# Mutations at the interface of a minibinder and an OmpR family regulator

The target was a DNA-binding response regulator of the OmpR family from Parvularcula.

Target sequence: MSAILVVDDDPAVGESVRFVLERAGYAATGASTVAAAREALMADDTALCILDVWMDGEDGLDFAAEVARSGAPFIVMSGGGPGRSLESVTAKADALGAVAVLYKPFEDEELLNAVRATLGKKSSEL

Starting minibinder: SSYERAREYRQTPEYQIREIERLIKEIRRVAEEKGIPVDLPKELKGLSLESKIFKLRLILYKIREAN

Backbone model:
């Protein structure tokens, strides 16, 4: 069974994102560490990975590269703060082949639009 | 662009504090209507502004669905 893998070490983010996805009809699983996420990715059936770029300091993009090599599509989540980072995160995510970048705190419709663009509403039927 | 400005604004503390206040007000209204106890100070303890927004949205979704 293909599921959306949500990777974020912040429980508030991970639980909220999974709740929204599940209410929209997508199967979703969570991982709060890179090690757990890697195990989940190596299990068959990852339809899409939604991952936090800052989960492990700068190493979140290293995991994104693993996801890209696996062939699974992925969306990057990025927290905001004072200063720059939007252009840098977008450029790095695009270079790795991310299908979208979501800037926290994103609206539920931003999340669902990105997922639908990647999987379509019919992904839960597979 | 206006989309880029809106996205930048949502990352500001001013927006996030205002959104938190809006969510708290709505949660209290719904919780009172349905008689559901919610301890918001406990739920939000130690969270960053953005984490609070995600947490409050989750709480609101859940209490709206409770009967």
């Amino acid at each position: 069974m293909s599921a959306i893998l949500v990777v974020d070490d912040d429980p508030a983010v991970g639980e909220s994102v999974r709740f929204v996805l599940e209410r929209a009809g997508y199967a979703a699983t969570g991982a709060s560490t890179v090690a757990a996420a890697r195990e989940a990715l190596m299990a068959d059936d990852t339809a899409l990975c939604i991952l936090d770029v800052w989960m492990d300091g700068e190493d979140g993009l290293d995991f994104a590269a693993e996801v890209a090599r696996s062939g699974a599509p992925f969306i990057v989540m990025s927290g905001g703060g004072p200063g720059r980072s939007l252009e840098s995160v977008t450029a790095k995510a695009d270079a790795l082949g991310a299908v979208a970048v979501l800037y926290k705190p994103f609206e539920d419709e931003e999340l669902l639009n990105a997922v639908r663009a990647t999987l379509g509403k019919k992904s839960s039927e597979l | 662009s206006s989309y880029e400005r809106a996205r930048e604004y949502r990352q500001t503390p001013e927006y996030q504090i205002r959104e938190i206040e809006r969510l708290i007000k709505e949660i209290r209204r719904v919780a009172e209507e349905k008689g559901i106890p919610v301890d918001l100070p406990k739920e939000l303890k130690g969270l960053s502004l953005e984490s609070k927004i995600f947490k409050l949205r989750l709480i609101l979704y859940k209490i709206r669905e409770a009967n």

All structures and binding effects were predicted by evaluating modelled interfaces, and none was measured.

## Binder helix 4 and its flanking contacts

Round 1 applied Tyr15Arg, Ser51Thr, Ile53Phe and Phe54Lys to the starting binder, the first template. Tyr15 and Ser51 had hydrogen-bonded to target Glu107 and Asp10, respectively, and Ile53 had touched target Pro105. Phe54 had rested against target Ala12, Val13, Ser16 and Lys104 to Phe106. In our computational screen, the set was predicted to weaken binding greatly. No reliable pose emerged. Placing a charge in the largely nonpolar site of Phe54 was a plausible cause.

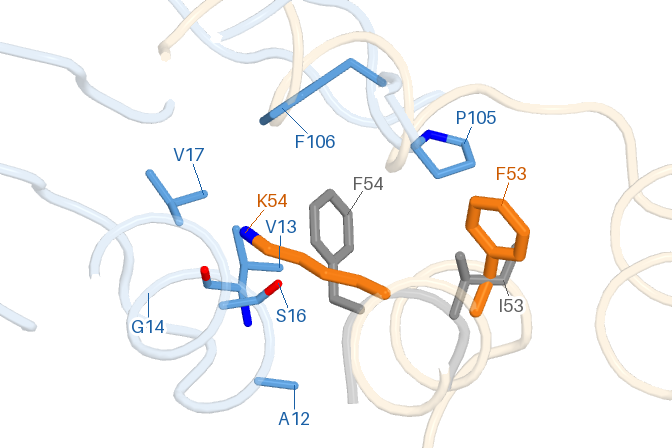
Phe54Lys and Ile53Phe overlaid on the template pose near target Val13, Pro105 and Phe106, with old side chains gray, new ones orange and target residues blue. Here and below, any dashes link polar atoms that lie close in one sampled model; the text follows the consensus of the predictions, so the two can differ.

Round 2 combined Glu50Leu, Ile53Val, Phe54Met and Glu65Asp in helix 4. The two glutamates had formed salt bridges with target Lys104 and Arg23, respectively, and the other two residues had shared target Pro105. If these mutations were made, binding would probably be compromised. The placement was uncertain, but flexible methionine may have been a poor substitute for a flat aromatic ring.

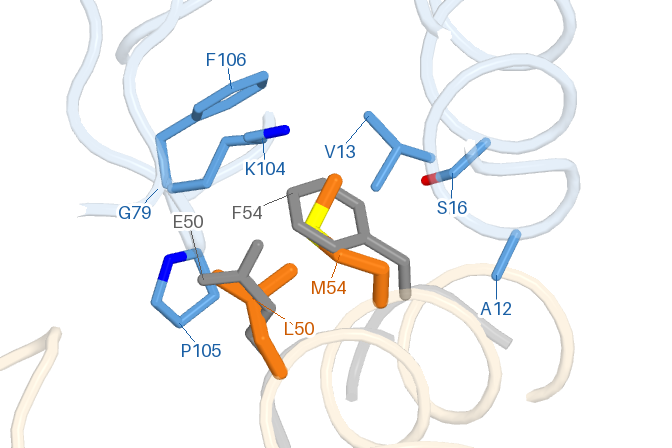
Phe54Met and Glu50Leu near target Val13, Lys104 and Pro105.

Round 3 paired Arg10His in helix 1 with Lys62Arg. Arg10 had formed a salt bridge with target Glu110, and Lys62 had lain against target Phe19. The variant was predicted to bind much less tightly than the template. It could not be positioned with confidence. Histidine, shorter and mostly neutral, was unlikely to sustain the bridge.

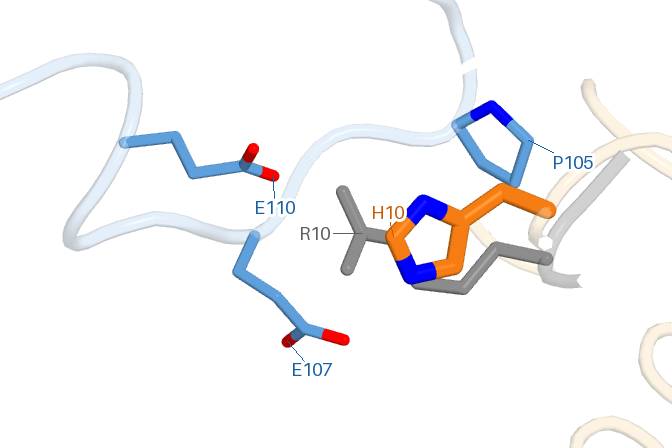
Arg10His overlaid on the template pose near target Pro105, Glu107 and Glu110.

Round 4 introduced Arg7Gln, Ser51Arg, Phe54Val and Lys62Gln, at positions that had contacted target Tyr103, Asp10, the patch around Val13, and Phe19, respectively. The screen predicted a severe loss of binding, with no dependable pose. Valine may have underfilled the Phe54 site while arginine crowded that of Ser51.

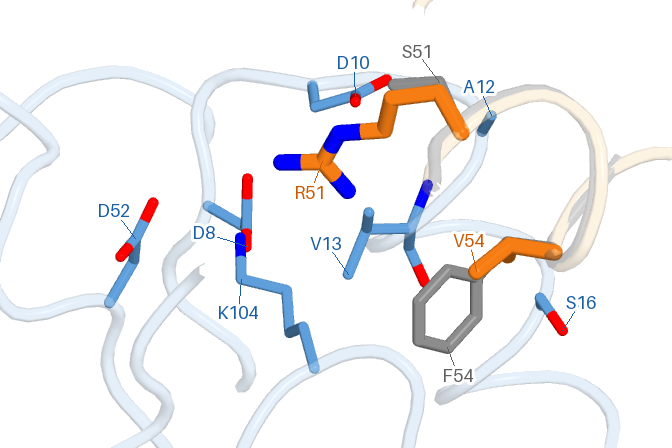
Phe54Val and Ser51Arg overlaid on the template pose near target Asp10, Val13 and Lys104.

Round 5 tested Arg10Tyr and Lys62Glu, again replacing the partners of target Glu110 and Phe19. With both changes, binding would probably be badly impaired. The geometry was unresolved, but removing two positive charges may have been costly against an acidic surface.

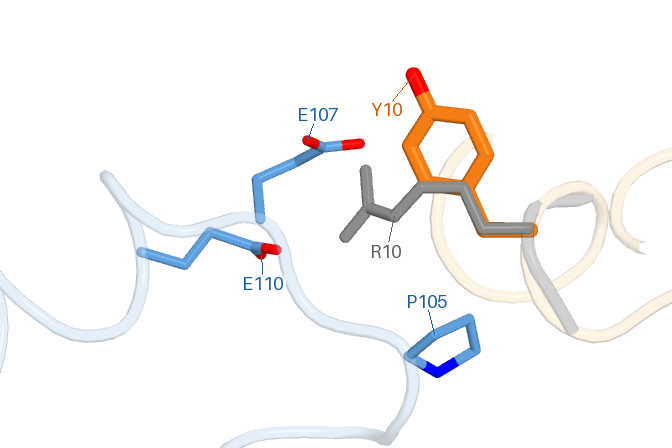
Arg10Tyr overlaid on the template pose near target Glu107 and Glu110.

Round 6 comprised Tyr3Ile, Glu50Asp, Arg57Tyr and Glu65Ile. Tyr3 had only grazed target Glu110, and the glutamates had paired with target Lys104 and Arg23. Arg57 had bonded to the target's Phe106 backbone and Glu107 side chain. The modelled complex was far weaker than the template's and had no trustworthy pose. Tyrosine and isoleucine could not form the original salt bridges, which perhaps contributed.

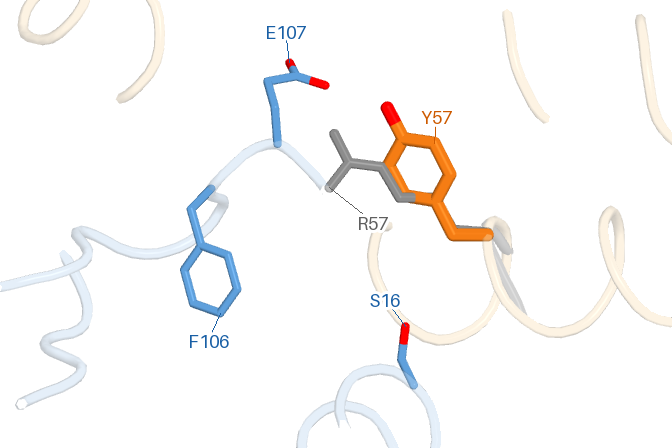
Arg57Tyr overlaid on the template pose near target Phe106 and Glu107.

## Binder helix 1 and the ends of helix 4

Round 7 tested Gln11Leu alone, where glutamine had touched target Gly80 and Tyr103. It was predicted to leave binding essentially unchanged and was not retained. Leucine kept Tyr103 and exchanged Gly80 for target Leu86, apparently an even trade.

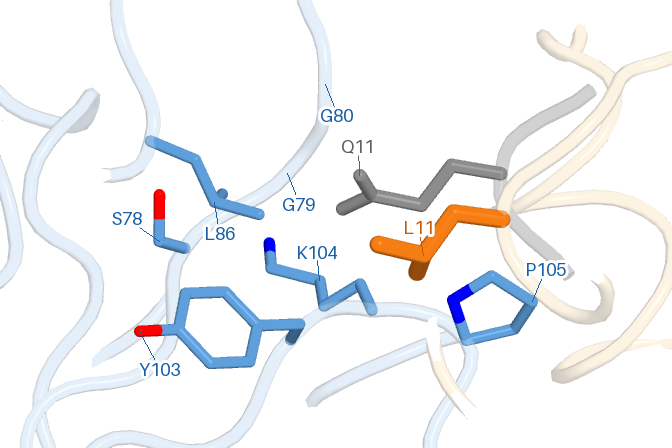
Gln11Leu near target Gly80, Leu86 and Tyr103.

Round 8 combined Arg7Val, Glu8Gly, Glu50Lys and Glu65Gln. Arg7 had leaned on target Tyr103, Glu8 had brushed target Leu86, and Glu50 and Glu65 had paired with target Lys104 and Arg23. If these were made, binding would probably suffer heavily. No convincing pose was found. Glycine may have destabilized helix 1, and Lys50 would have faced another lysine.

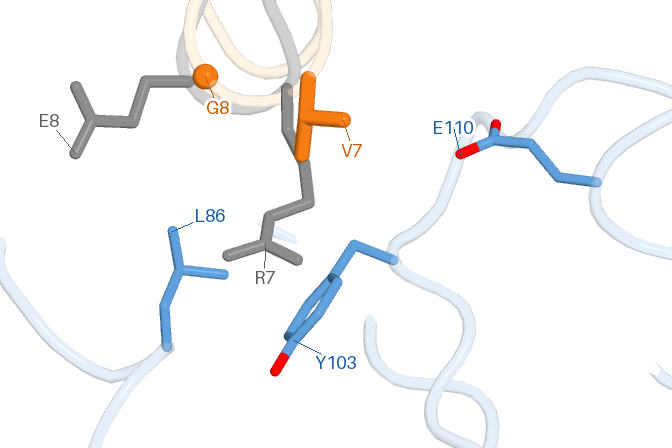
Arg7Val and Glu8Gly overlaid on the template pose near target Leu86 and Tyr103.

Round 9 made the single mutation Arg7Ala, opposite target Tyr103. The variant was predicted to bind more tightly and became the template. Alanine preserved the contact, and binder Tyr3 now reached Tyr103 too, although binder Glu50 lay near the similarly charged target Asp10. A small, helix-favoring residue probably let helix 1 settle against the ring.

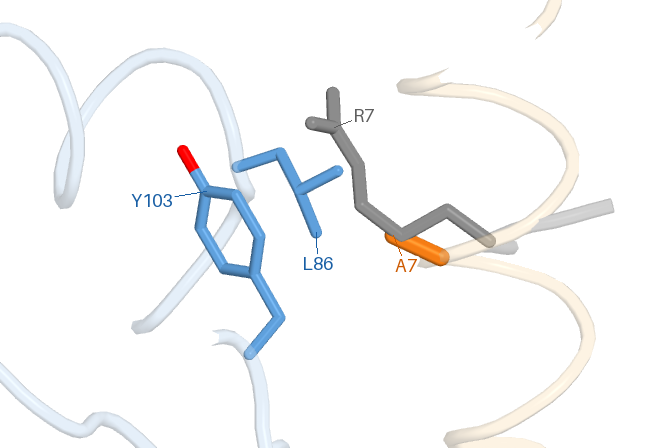
Arg7Ala near target Leu86 and Tyr103.

Round 10 examined Glu65Asp, where glutamate had touched target Phe19 and formed a salt bridge with target Arg23. The screen predicted about the same binding, and the template was kept. Aspartate retained the bridge but lost Phe19, suggesting that the extra reach mattered little.

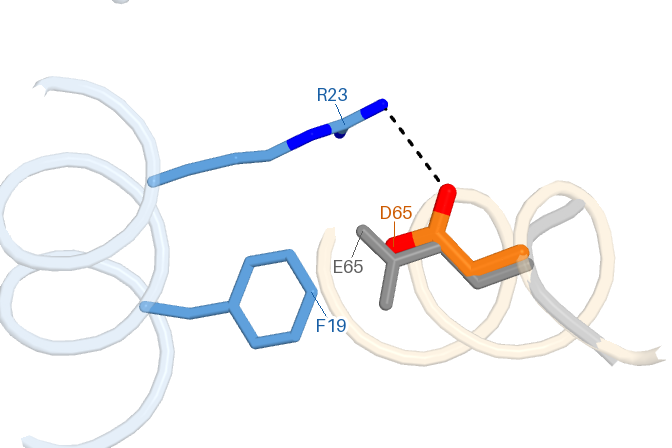
Glu65Asp near target Phe19 and Arg23.

Round 11 paired Glu4Met with Glu50Met. Glu4 had touched target Leu86, and Glu50 had bridged to target Lys104 while lying near Asp10. With these mutations, binding would probably be improved, and both were carried forward. Met4 contacted target Leu86 and Glu87, while Met50 fitted against target Gly79, Lys104 and Pro105. Binder Arg10 also replaced Gln16 against Pro105. Added packing and relief of charge repulsion may have outweighed the lost bridge, though neither mutation was tested alone.

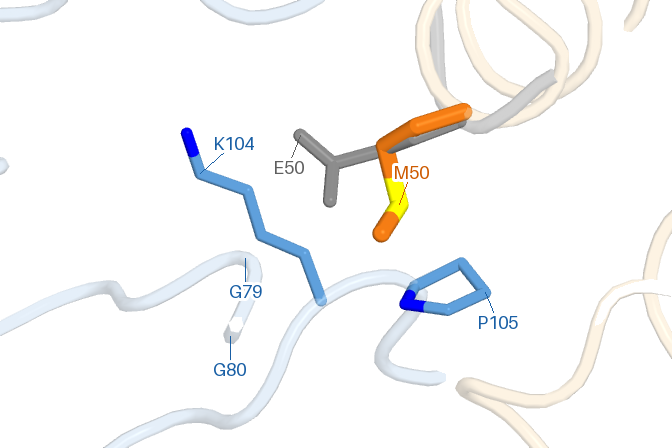
Glu50Met near target Gly79, Lys104 and Pro105.

## The target's Asp10 loop and adjoining helix

Round 12 tested Ser51Tyr, replacing the serine hydrogen-bonded to target Asp10. The variant was predicted to bind far less tightly than the template. Tyrosine pressed against target Asp10 and Val13 without that bond, and binder Tyr3, Glu8 and Met50 lost contacts with target Tyr103, Leu86 and Gly79, respectively. The bulky ring probably shifted the whole binder.

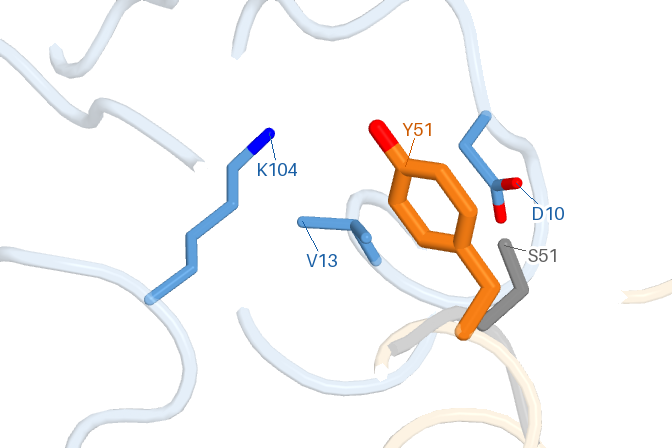
Ser51Tyr near target Asp10, Val13 and Lys104.

Round 13 combined Arg10Ala and Leu58Ile. Arg10 had bridged to target Glu110 and bonded to the Pro105 backbone, while Leu58 had covered target Glu15, Ser16 and Phe19. The screen predicted weaker binding. Ala10 scarcely reached Pro105, and Ile58 traded Phe19 for target Ala12. A new salt bridge from binder Lys62 to target Glu15 apparently did not compensate.

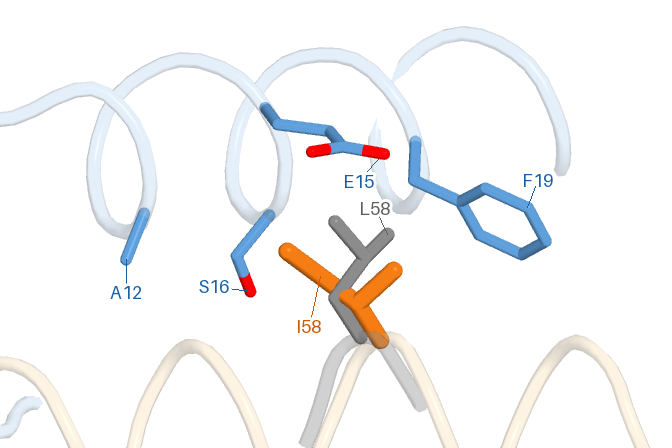
Leu58Ile near target Ala12, Glu15, Ser16 and Phe19.

Round 14 introduced Glu8Trp, Gln11Tyr, Ser51Val and Leu58Lys. The original residues had contacted, in order, the target's Leu86, Lys104 backbone, Asp10 and the helix bearing Phe19. If these were made, binding would probably be severely compromised. The pose was unreliable. Valine lacked a hydroxyl for Asp10, and lysine put a charge at a packing position, so either may have contributed.

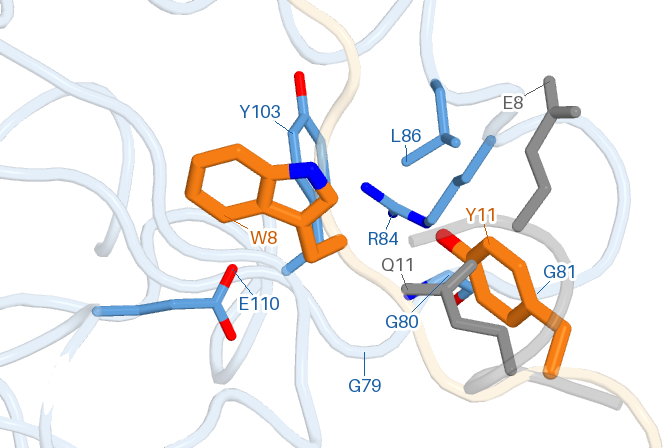
Gln11Tyr and Glu8Trp overlaid on the template pose near target Gly80, Leu86 and Tyr103.

## The target's Arg84 and Pro105 loops and their surroundings

Round 15 comprised Tyr3Leu, Gln11Lys, Arg57Asn and Glu65Arg. Tyr3 had engaged target Tyr103 and Glu110, and Gln11 the target's Lys104 backbone. Arg57 and Glu65 had bridged to target Glu107 and Arg23. The complex was predicted to be much weaker than the template's, and no firm pose emerged. Losing both bridges and setting arginine opposite Arg23 offered a possible explanation.

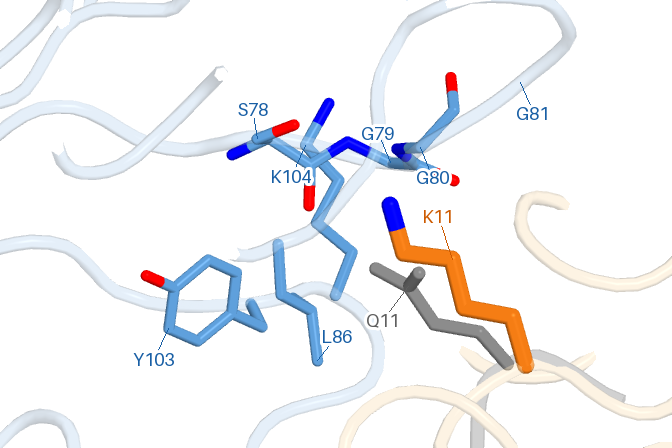
Gln11Lys overlaid on the template pose near target Gly80, Tyr103 and Lys104.

Round 16 paired Arg10Tyr with Arg57Leu. The arginines had bonded to the target backbone at Pro105 and Phe106 and bridged to target Glu110 and Glu107. The screen predicted a large drop in binding. Tyr10 made only slight contact with Pro105, and Leu57 merely rested on Glu107. Binder Arg22 took over the Glu107 bridge, but this apparently could not replace side chains that supplied both charge and backbone hydrogen bonds.

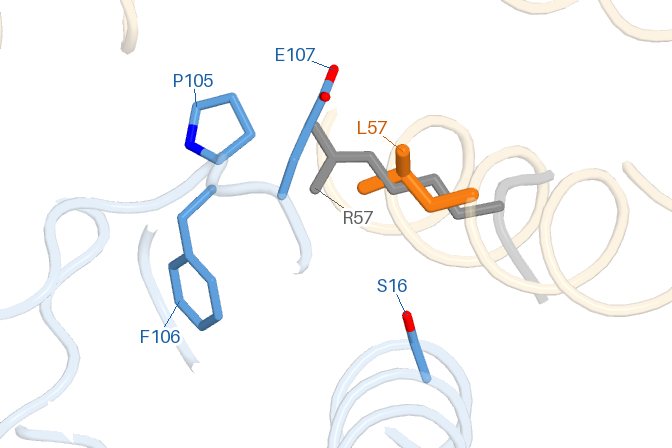
Arg57Leu near target Pro105, Phe106 and Glu107.

Round 17 combined Gln11Arg, Val30Leu, Lys55Arg and Tyr61Asn. Gln11 had bonded to the target's Lys104 backbone, Val30 had made no lasting contact, and Lys55 had skimmed target Ala12. Tyr61 had touched target Phe19 and Val20 and bonded to Asp108. With this set, binding would probably be improved, and it became the template. Arg11 bonded to the target's Arg84 backbone and lay against Leu86, Arg55 packed against Ala12, and Asn61 kept Phe19 and Asp108. Leu30 remained outside the interface, while binder Phe54 gained a backbone hydrogen bond to target Ser16. The longer reach of the arginines may have helped, but no single mutation could be credited.

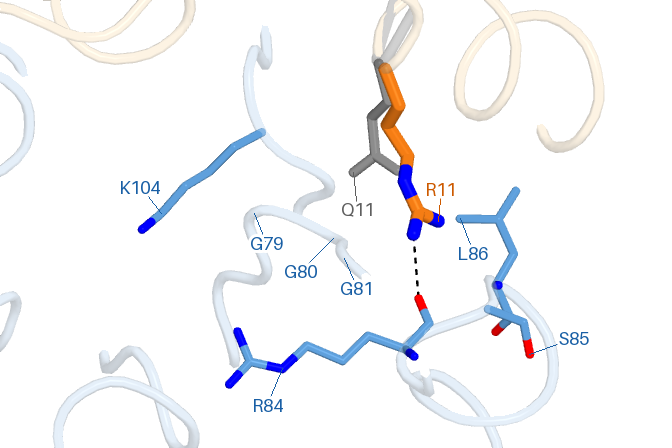
Gln11Arg near target Arg84, Ser85 and Leu86.

Round 18 tested Tyr3Asn and Gln16Glu. Tyr3 had rested on target Tyr103, and Gln16 had been at the fringe of target Pro105. The variant was predicted to bind less tightly than the template. Asn3 made no stable contact and Glu16 stayed marginal, suggesting a cost from lost aromatic packing or from added negative charge.

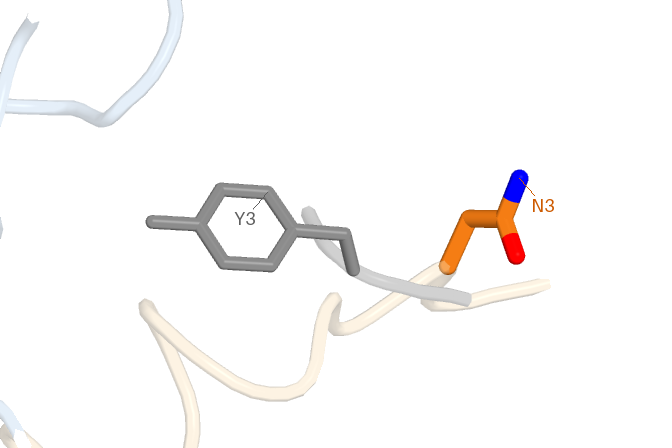
Tyr3Asn, with the template overlaid on the new pose and no target residue near enough to draw.

Round 19 paired Glu8Gln with Ser51Thr, where glutamate had touched target Leu86 and serine had bonded to target Asp10. The screen predicted weaker binding. Both contacts survived and Gln8 added a hydrogen bond to target Glu87, but the bond from the binder's Phe54 backbone to target Ser16 disappeared. Threonine's extra methyl group may have nudged helix 4, although the contacts did not settle the cause.

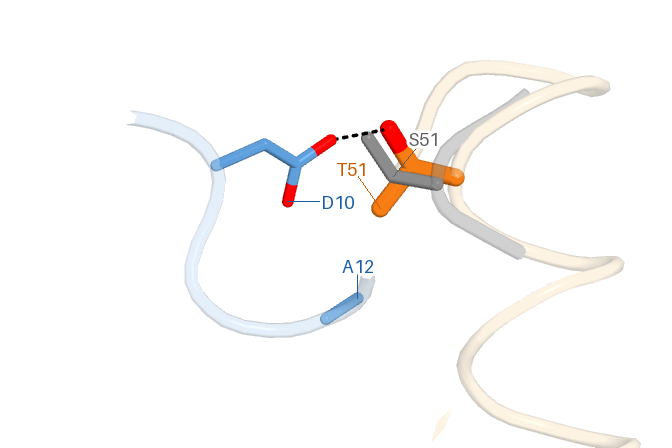
Ser51Thr near target Asp10 and Ala12.

## The complete interface

The best design came from round 17 and carried Glu4Met, Arg7Ala, Gln11Arg, Val30Leu, Glu50Met, Lys55Arg and Tyr61Asn. It had a confidently modelled interface and was predicted to bind far better than the starting binder.

Final minibinder: SSYMRAAEYRRTPEYQIREIERLIKEIRRLAEEKGIPVDLPKELKGLSLMSKIFRLRLILNKIREAN

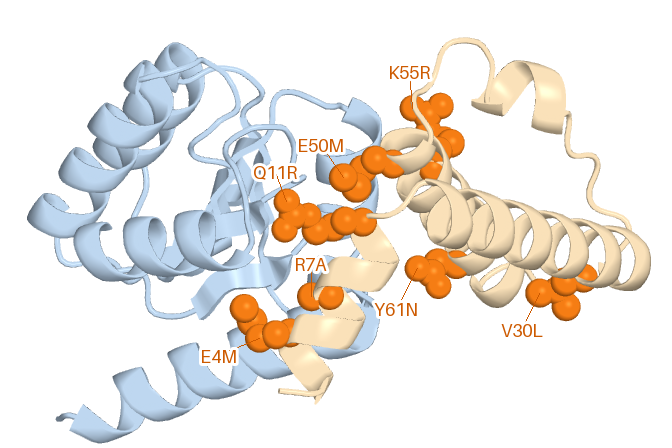
The final complex, with the target pale blue, the binder pale orange and side chains that differ from the start as orange spheres.

On binder helix 4, the predictions favored aromatic Phe54 between the target's Val13 helix and Pro105 loop, Leu58 against target Phe19, and a small hydroxyl at position 51 for target Asp10. Binder Arg10 and Arg57 supplied positive charge for target Glu110 and Glu107, and either acidic residue at position 65 served target Arg23. Every variant that replaced Phe54, Leu58, Arg10 or Arg57 fared worse, though always alongside other mutations.

On helix 1, the predictions favored a small residue at position 7, with Tyr3 beside it on target Tyr103. As parts of combined changes, they also favored methionine at positions 4 and 50, against target Leu86 and Lys104, and arginine at 11 and 55, reaching the target's Arg84 backbone and Ala12. They argued against bulk at position 51, loss of the ring at 54, and removal of the arginines facing the target's acidic residues.